The target is the U6 snRNA-associated Sm-like protein LSm5, or one domain of it: MASQILPLELVDKCVGSKIWVVMKGEKEFSGTLVGFDDYVNMVLEDVTEYDGSGEQVKLKKILLNGNNICMLIPGGFGEEGS
The starting design is an antibody Fv, numbered sequentially along each chain: VH: QVQLVQSGAEVKKPGSSVKVSCKASGYTFTKHIINWVRQAPGQGLEWMGWIDPSNGFSYYNPKFKGRVTITADKSTSTAYMELSSLRSEDTAVYYCARQNIPQLLDYWGQGTTVTVSS VL: DIVMTQSPDSLAVSLGERATINCRSSQSFVDSSGYTLLEWYQQKPGQPPKLLIYKVSNRASGVPDRFSGSGSGTDFTLTISSLQAEDVAVYYCFHVFNFLRTFGGGTKVEIK

Backbone model:
Amino acid sequence: MASQILPLELVDKCVGSKIWVVMKGEKEFSGTLVGFDDYVNMVLEDVTEYDGSGEQVKLKKILLNGNNICMLIPGGFGEEGS
Amino acid sequence: QVQLVQSGAEVKKPGSSVKVSCKASGYTFTKHIINWVRQAPGQGLEWMGWIDPSNGFSYYNPKFKGRVTITADKSTSTAYMELSSLRSEDTAVYYCARQNIPQLLDYWGQGTTVTVSS
Amino acid sequence: DIVMTQSPDSLAVSLGERATINCRSSQSFVDSSGYTLLEWYQQKPGQPPKLLIYKVSNRASGVPDRFSGSGSGTDFTLTISSLQAEDVAVYYCFHVFNFLRTFGGGTKVEIK
Repeated sequence: MASQILPLELVDKCVGSKIWVVMKGEKEFSGTLVGFDDYVNMVLEDVTEYDGSGEQVKLKKILLNGNNICMLIPGGFGEEGS
Repeated sequence: QVQLVQSGAEVKKPGSSVKVSCKASGYTFTKHIINWVRQAPGQGLEWMGWIDPSNGFSYYNPKFKGRVTITADKSTSTAYMELSSLRSEDTAVYYCARQNIPQLLDYWGQGTTVTVSS
Repeated sequence: DIVMTQSPDSLAVSLGERATINCRSSQSFVDSSGYTLLEWYQQKPGQPPKLLIYKVSNRASGVPDRFSGSGSGTDFTLTISSLQAEDVAVYYCFHVFNFLRTFGGGTKVEIK
């Protein structure tokens, strides 16, 4: 699923940088991409989770299932927590 | 106040290159991607590419791949767009614009007019 | 390779009347759980574009309530509920998907 919409060589260039990930169900995560696998399962650090209600949840580290990723946007939330 | 201030107008001959600068202020330069957009006289907006100043990674509209180079200098908070092998159809106003999520292009430079004529 | 097609190319509307601008994408984004980074920009003569609407329907700060956005899938609409003289401009839709950004061709709005 995610590999159809995300070329792995481009995702690799985002390792170590902030990204914005949109998941099925409209959850959004902004964090630093630590690594990923061939199925685009991703580990993010220093994460802000946004569920569309205006609430933000801070997480230290998460694993995102590649099957549930809809979109990856380089740059993440511009001013964190703003 | 967020500002993007671009370099001045340029007149160029076909076959030459132009390098337009975009100096950012009022925010943390490395936290925002900069996009480049051009507009030929009487025409619509055309996205050229972007750069992530934090790591220097740039990505280009395939239409311009091979002729455009987008760079950033963290020490001066300045992004650059260089377009080579200029043609008359490259005559346009060139804009830089800051990416801010979720409001993608929230601040724009004033534009730089590039005229390509013999 | 996403193409954004705007219609009409130009539109003349009487002051106080409704203006409707359409934007269609060449690919559906419904499979992205309905999430779409589609925006509308206003450009007045001699000025850079200005953001009006982000995420399909959210007004940017300072944008009057007469501007509204809607749509899903492949079809999106910008509506100006009561056209004012200062709304004479060219309007562009703008789409972001992963690494790519695409502008529509623009719609010129004039007073009839």
All structures and binding outcomes here are computed by a structure prediction model; no assay has measured any of them.

The first mutant, H:F57L/L:F99V, is expected to be a weaker binder than the starting design, which stays the best design so far. H:Phe57, in CDR-H2, rests against the target's Lys13, and H:Leu57 keeps that contact while adding the target's Leu10. L:Phe99, in CDR-L3, is more deeply involved: its ring sits against the target's Leu10, Cys14, Leu72 and Pro74, whereas L:Val99 only grazes Leu6 and Leu10. H:Tyr59 also loses its contact with the target's Leu10. The likely reason is that valine is too small to cover the nonpolar surface that the phenylalanine ring covers, though the pair doesn't separate the two substitutions.

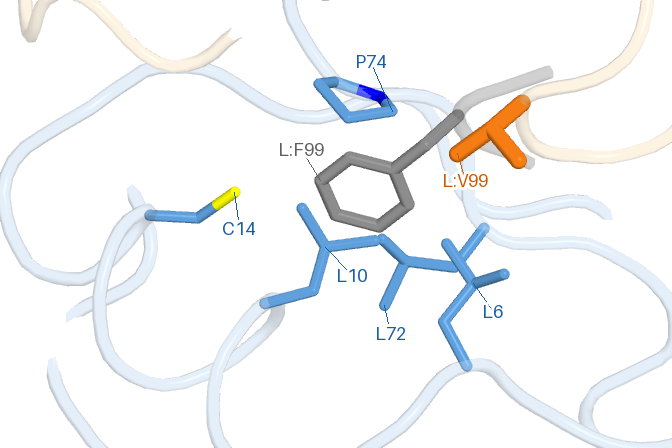
Close-up of L:F99V, with the old side chain in gray, the new one in orange and the target's Leu6, Leu10, Cys14, Leu72 and Pro74 in blue. Dashes in these pictures mark polar contacts in a single prediction; only those that persist from model to model count as bonds in the text.

The mutant H:S54T/L:Y35H is predicted to be tolerated, with affinity about unchanged, and neither substitution is carried forward. H:Ser54, in CDR-H2, has only slight contact with the target's Ser17, and H:Thr54 does little more, touching Gly16 and Ser17. In CDR-L1, L:Tyr35 lies against the target's Val22, Glu28 and Met71 and hydrogen-bonds to Glu28. L:His35 stays against Val22 and Glu28 but gives up Met71 and the hydrogen bond to Glu28, bonding instead to the backbone of Met23 and Gly25. Elsewhere, H:Asp52 gains a hydrogen bond to the target's Ser17, and H:Asn100 gains one to the backbone of Gly78. These gains may offset the losses; histidine is also aromatic and polar, so it is a fairly mild replacement for tyrosine.

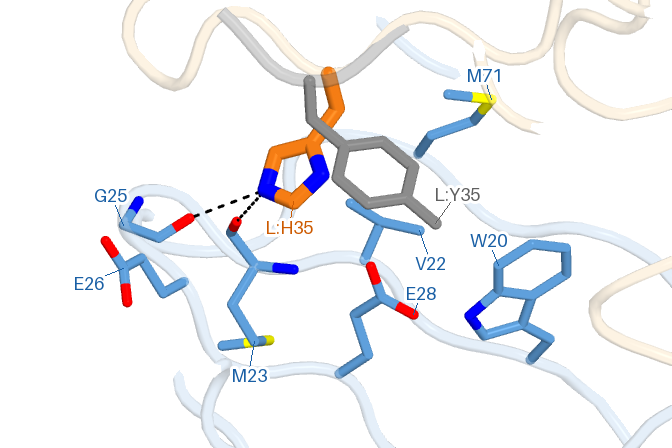
Close-up of L:Y35H with the target's Trp20, Val22, Met23, Gly25, Glu26, Glu28 and Met71.

The mutant H:K31D/H:I101R is predicted to improve binding, and both substitutions are kept in the new best design so far. H:Lys31, in CDR-H1, has only light contact with the target's Gly75 and Gly78, while H:Asp31 forms a backbone-to-backbone hydrogen bond with Phe77. In CDR-H3, H:Ile101 sits against the target's Trp20, Gly76 and Phe77. H:Arg101 stays on Trp20, adds Tyr50, and forms salt bridges with Glu28 and Glu80. A positive side chain facing two acidic residues is a plausible source of the gain, but this mutant alone can't divide the credit between the two positions.

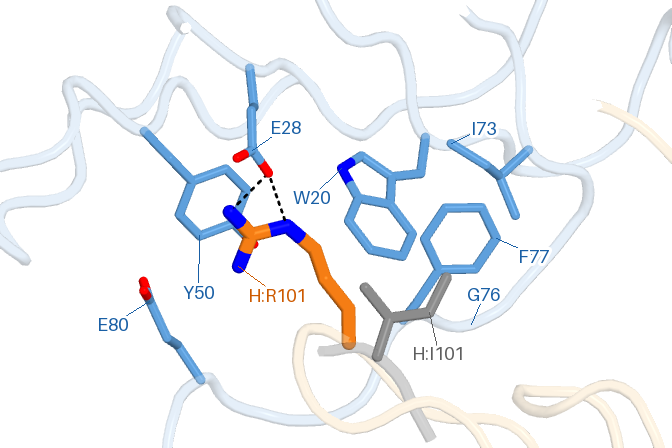
Close-up of H:I101R with the target's Trp20, Glu28, Tyr50, Ile73, Gly76, Phe77 and Glu80.

The mutant H:N100W/L:N98T is predicted to be strongly damaging, and the best design so far is unchanged. H:Asn100, in CDR-H3, makes only loose contact with the target's Trp20, Phe77, Gly78 and Glu79; H:Trp100 rests against Glu80 instead. In CDR-L3, L:Asn98 sits against the target's Leu6 and Met71 and hydrogen-bonds to the backbone of Leu72. L:Thr98 keeps only weak contacts around that spot. The disturbance spreads: H:Gln99 loses its hydrogen bond to the backbone of the target's Pro74, H:Arg101 its salt bridge with Glu28, and H:Leu104 its packing against Trp20. H:Pro102 gains contact with Trp20 and Ile73, which evidently doesn't compensate in the prediction. Which substitution does more harm is not clear from this pair.

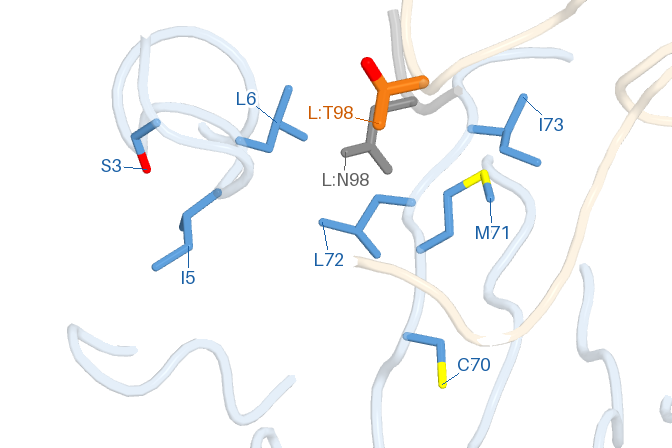
Close-up of L:N98T with the target's Ser3, Ile5, Leu6, Cys70, Met71, Leu72 and Ile73.

With H:D31E, predicted affinity stays about the same, so H:Asp31 remains in the best design so far. H:Asp31 shares a backbone-to-backbone hydrogen bond with the target's Phe77, while H:Glu31 has only light contact with Gly76 and Phe77. Since the bond disappears at little predicted cost, it is probably not a major contributor. The negative charge is the same in both side chains.

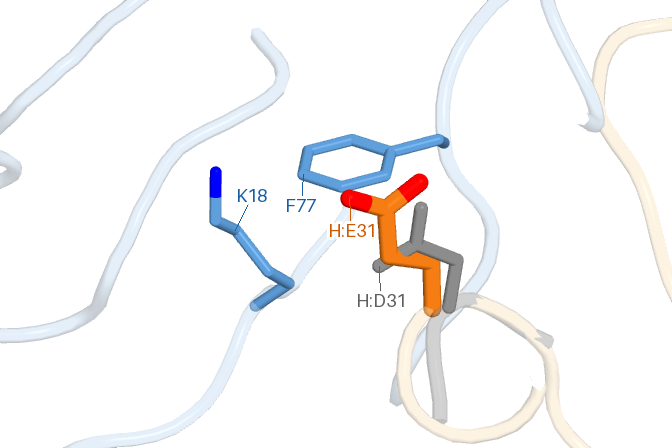
Close-up of H:D31E with the target's Lys18 and Phe77.

The mutant H:D106L is expected to be a stronger binder, and H:Leu106 joins the best design so far. The direct contacts don't explain this: the position, late in CDR-H3, has no steady contact with the target either before or after. The changes appear in CDR-H1, where H:Thr28 gains hydrogen bonds to the target's Glu79 through both its backbone and its side chain. H:Asp31 loses its backbone bond with Phe77 and now lies near Glu79, an unfavorable pairing of like charges. Any benefit of leucine must therefore be indirect, and its route remains unknown.

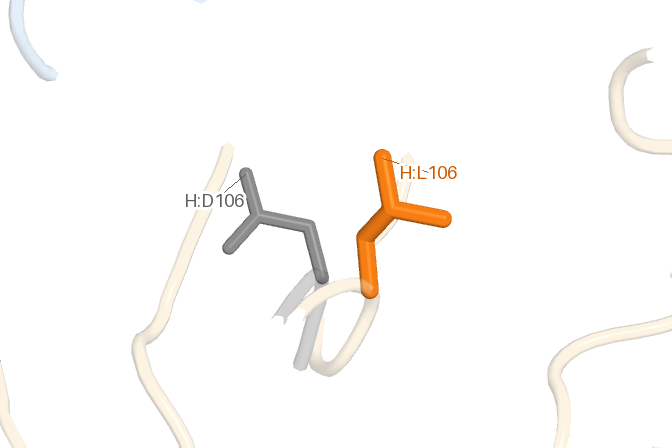
Close-up of H:D106L, with no target residue close enough to be drawn.

The mutant L:Y35R/L:L37Y is predicted to impair binding severely, and it is not carried forward. Both positions are in CDR-L1. L:Tyr35 covers the target's Val22, Glu26, Glu28 and Met71 and hydrogen-bonds to Glu28. L:Arg35 forms a salt bridge with Glu28, stays against Glu26, and hydrogen-bonds to the backbone of Met23, Gly25 and Glu26, but leaves Val22 and Met71. L:Leu37 lies against Trp20, Met71 and Ile73; L:Tyr37 keeps all three, adds Val22, and hydrogen-bonds to Glu28. H:Thr28 loses its hydrogen bonds to Glu79. On paper the new contacts look rich, so the contacts don't fully explain the size of the drop; the loss of nonpolar cover from L:Tyr35 may be part of it.

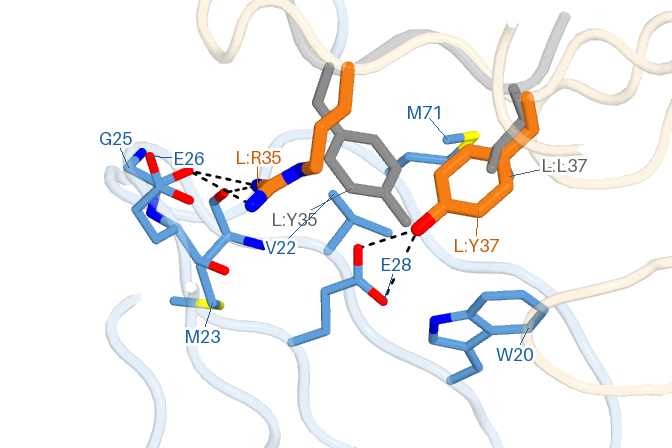
Close-up of L:Y35R and L:L37Y with the target's Trp20, Val22, Met23, Gly25, Glu26, Glu28 and Met71.

With H:R101K, predicted affinity decreases, and H:Arg101 stays. This single substitution keeps the positive charge, the salt bridge with the target's Glu28 and the contacts with Trp20 and Phe77. What it loses is the contact with Tyr50. Charge alone therefore seems insufficient here; the larger arginine side chain probably helps by covering more of the target's aromatic surface.

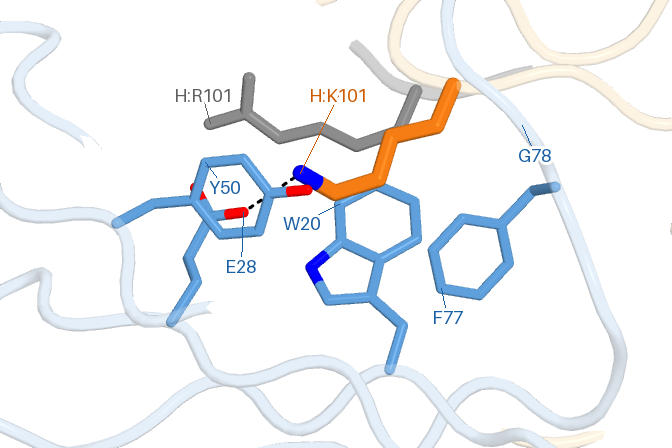
Close-up of H:R101K with the target's Trp20, Glu28, Tyr50, Phe77 and Gly78.

The mutant H:D52E/H:Q99Y is expected to be a much weaker binder, so the best design so far stands. In CDR-H2, H:Asp52 has only slight contact with the target's Ser17 and Gly75, and H:Glu52 gains a hydrogen bond to Ser17. In CDR-H3, H:Gln99 hydrogen-bonds to the backbone of Pro74; H:Tyr99 gives that up and lies against Ile73 and Gly75. In CDR-H1, H:Thr28 loses its hydrogen bonds to Glu79, and H:His32 loses its bond to the backbone of Glu79. L:Tyr35 gains contact with Trp20. The bulkier tyrosine may disturb this tightly shared region, but the two substitutions are not tested apart.

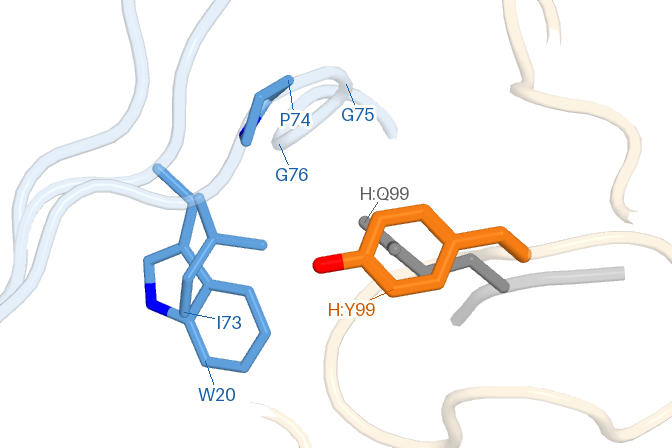
Close-up of H:Q99Y with the target's Trp20, Ile73, Pro74, Gly75 and Gly76.

The mutant H:L104F/L:F97Y is predicted to be advantageous, and both substitutions enter the best design so far. H:Leu104, in CDR-H3, rests on the target's Trp20; H:Phe104 covers both Trp20 and Ile73. In CDR-L3, L:Phe97 sits against Ile5 and Met71. L:Tyr97 keeps Met71, exchanges Ile5 for Gln4, and hydrogen-bonds to the backbone of Gln4. A larger nonpolar ring at one position and an added polar group at the other both fit the gain, whose credit remains shared.

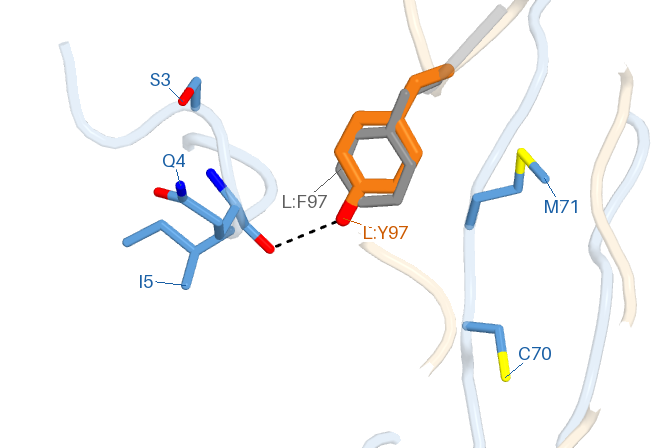
Close-up of L:F97Y with the target's Ser3, Gln4, Ile5, Cys70 and Met71.

The mutant L:N98V is predicted to be strongly damaging, and L:Asn98 is retained. L:Asn98 sits against the target's Leu6 and Met71 and hydrogen-bonds to the backbone of Leu72, whereas L:Val98 only brushes Leu10, Leu72, Ile73 and Pro74. Nearby, L:Tyr35 loses Glu26, L:Lys55 its salt bridge with Glu28, and L:Tyr97 its contact with Met71. Valine can't make the side-chain hydrogen bond, which is the simplest likely reason for the drop.

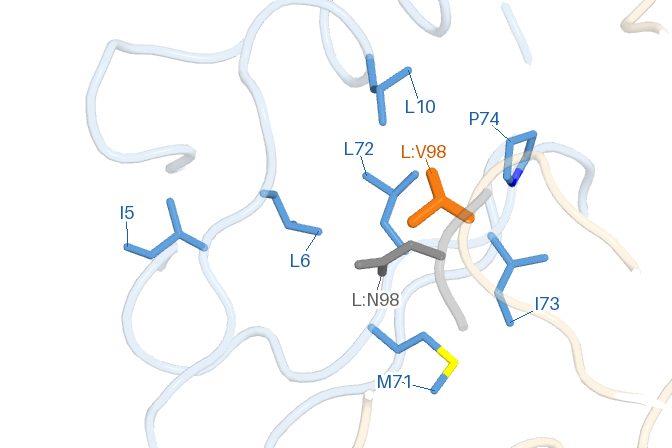
Close-up of L:N98V with the target's Ile5, Leu6, Leu10, Met71, Leu72, Ile73 and Pro74.

For L:L37P/L:F99M, predicted affinity decreases sharply, and neither substitution is kept. L:Leu37 touches the target's Trp20, Met71 and Ile73, but L:Pro37 retains only Met71. L:Phe99 covers Leu6, Leu10, Cys14 and Pro74, of which L:Met99 keeps Leu10 and Pro74. H:Arg101 loses a backbone-to-backbone hydrogen bond with Phe77, and L:Tyr35 loses Glu26 and its hydrogen bond to Glu28 while gaining contact with Trp20. Less nonpolar cover at both positions probably contributes, in proportions the pair can't reveal.

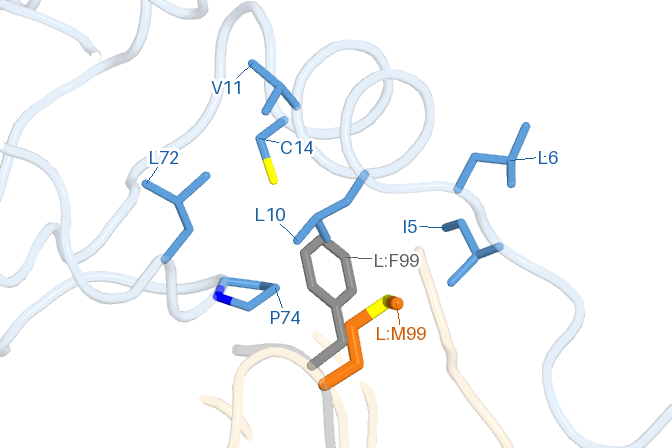
Close-up of L:F99M with the target's Leu6, Leu10, Val11, Cys14, Leu72 and Pro74, along with Ile5.

The mutant H:F57L/H:F104Y is predicted to impair binding, leaving the best design so far in place. H:Leu57 still rests against the target's Lys13, as H:Phe57 does. H:Tyr104 stays on Trp20 but loses the contact with Ile73 that H:Phe104 makes. H:Arg101 also loses its backbone bond with Phe77, and L:Lys55 its salt bridge with Glu28. Tyrosine's added polar group may suit this nonpolar spot less well than plain phenylalanine, although H:F57L could share the blame.

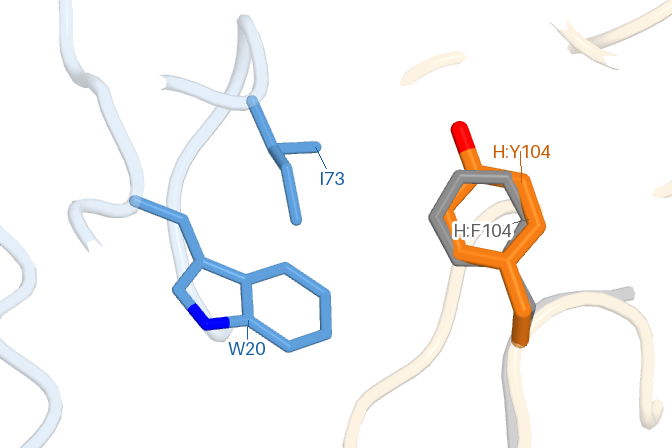
Close-up of H:F104Y with the target's Trp20 and Ile73.

The mutant H:F57E/H:F104S is expected to be a far weaker binder, and it is not carried forward. In the best design so far, H:Phe57 lies against the target's Lys13 and H:Phe104 against Trp20 and Ile73. The model gives no dependable placement for this mutant, so its new contacts can't be read. Serine is small and polar and can't replace the nonpolar cover of phenylalanine, which may account for part of the loss.

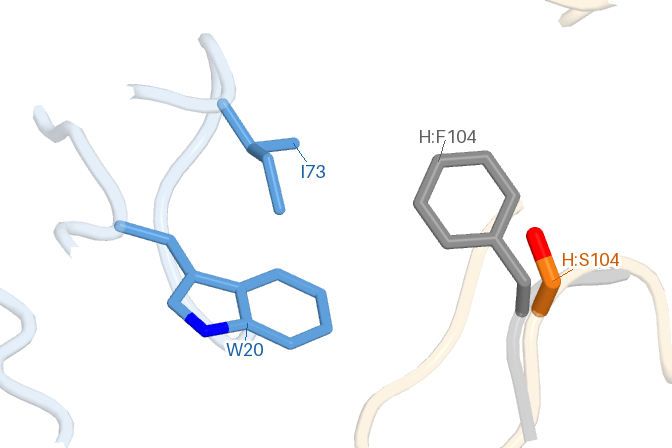
Close-up of H:F104S, laid onto the earlier design's pose, with the target's Trp20 and Ile73.

The mutant H:R101L is predicted to be strongly damaging, so H:Arg101 remains. H:Arg101 touches the target's Trp20, Tyr50 and Phe77, pairs with Glu28, and shares a backbone-to-backbone hydrogen bond with Phe77. H:Leu101 keeps only Trp20. Neighbors shift too: H:Phe104 loses Trp20, L:Tyr35 loses Glu26 and L:Asn98 loses Met71. An uncharged side chain can't form the salt bridge with Glu28, a likely reason that leucine fares worse in prediction than lysine.

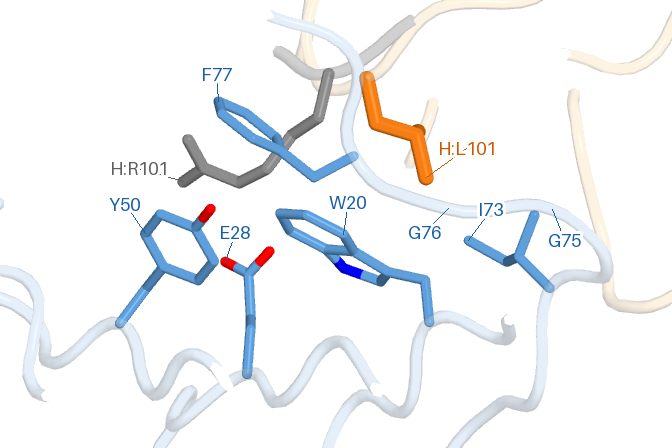
Close-up of H:R101L with the target's Trp20, Glu28, Tyr50, Ile73, Gly75, Gly76 and Phe77.

The mutant H:H32Y/H:F104Q is predicted to be much worse at binding, and the best design so far is unchanged. In CDR-H1, H:His32 sits against the target's Gly78 and Glu79 and hydrogen-bonds to the backbone of Glu79; H:Tyr32 keeps only Gly78. H:Gln104 has just faint contact with Trp20 and Ile73, where H:Phe104 rests firmly. H:Arg101 loses both its packing against Phe77 and its backbone bond there. Polar glutamine is probably a poor match for the nonpolar patch, but the effect of H:H32Y is not isolated.

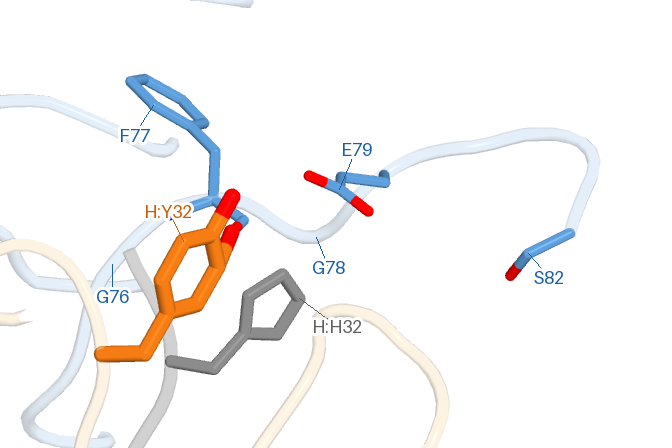
Close-up of H:H32Y with the target's Gly76, Phe77, Gly78, Glu79 and Ser82.

The overall best is the design carrying H:K31D/H:I101R/H:L104F/H:D106L/L:F97Y, which is predicted to bind far more strongly than the starting design, with a confidently modelled interface: VH: QVQLVQSGAEVKKPGSSVKVSCKASGYTFTDHIINWVRQAPGQGLEWMGWIDPSNGFSYYNPKFKGRVTITADKSTSTAYMELSSLRSEDTAVYYCARQNRPQFLLYWGQGTTVTVSS VL: DIVMTQSPDSLAVSLGERATINCRSSQSFVDSSGYTLLEWYQQKPGQPPKLLIYKVSNRASGVPDRFSGSGSGTDFTLTISSLQAEDVAVYYCFHVYNFLRTFGGGTKVEIK

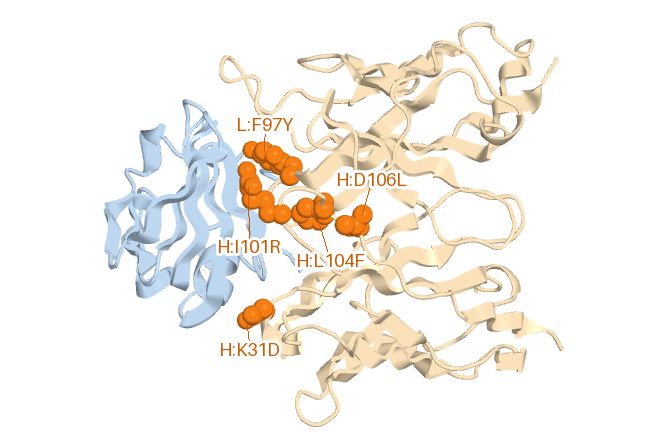
The whole final complex, with the target in pale blue, the binder in pale orange and the side chains that differ from the start as orange spheres.

The predictions favor a binder that joins nonpolar cover to a few well-placed polar contacts. The clearest position is H:101, where arginine reaches the target's Glu28 and lies along Trp20, Tyr50 and Phe77; lysine is predicted to be worse and leucine much worse. L:98 favors asparagine, which bonds to the backbone of Leu72: valine alone is strongly damaging in prediction, and threonine appears in a similarly poor pair. H:104 favors a large nonpolar ring over Trp20 and Ile73, since tyrosine, serine and glutamine all appear in weaker predicted mutants, though always with a second substitution.

Other lessons are less certain. L:Phe99 and L:Leu37 supply nonpolar cover, and their replacements occur only in losing pairs. L:35 seems to accept histidine but not clearly arginine. H:Phe57, H:Gln99 and H:His32 are best left alone until tested singly. H:31 accepts either acidic residue, and H:Leu106 helps in prediction without touching the target. Above all, the predictions advise against trading the arginine at H:101 or the asparagine at L:98 for a purely nonpolar side chain, and against placing small or polar side chains over Trp20 and Ile73.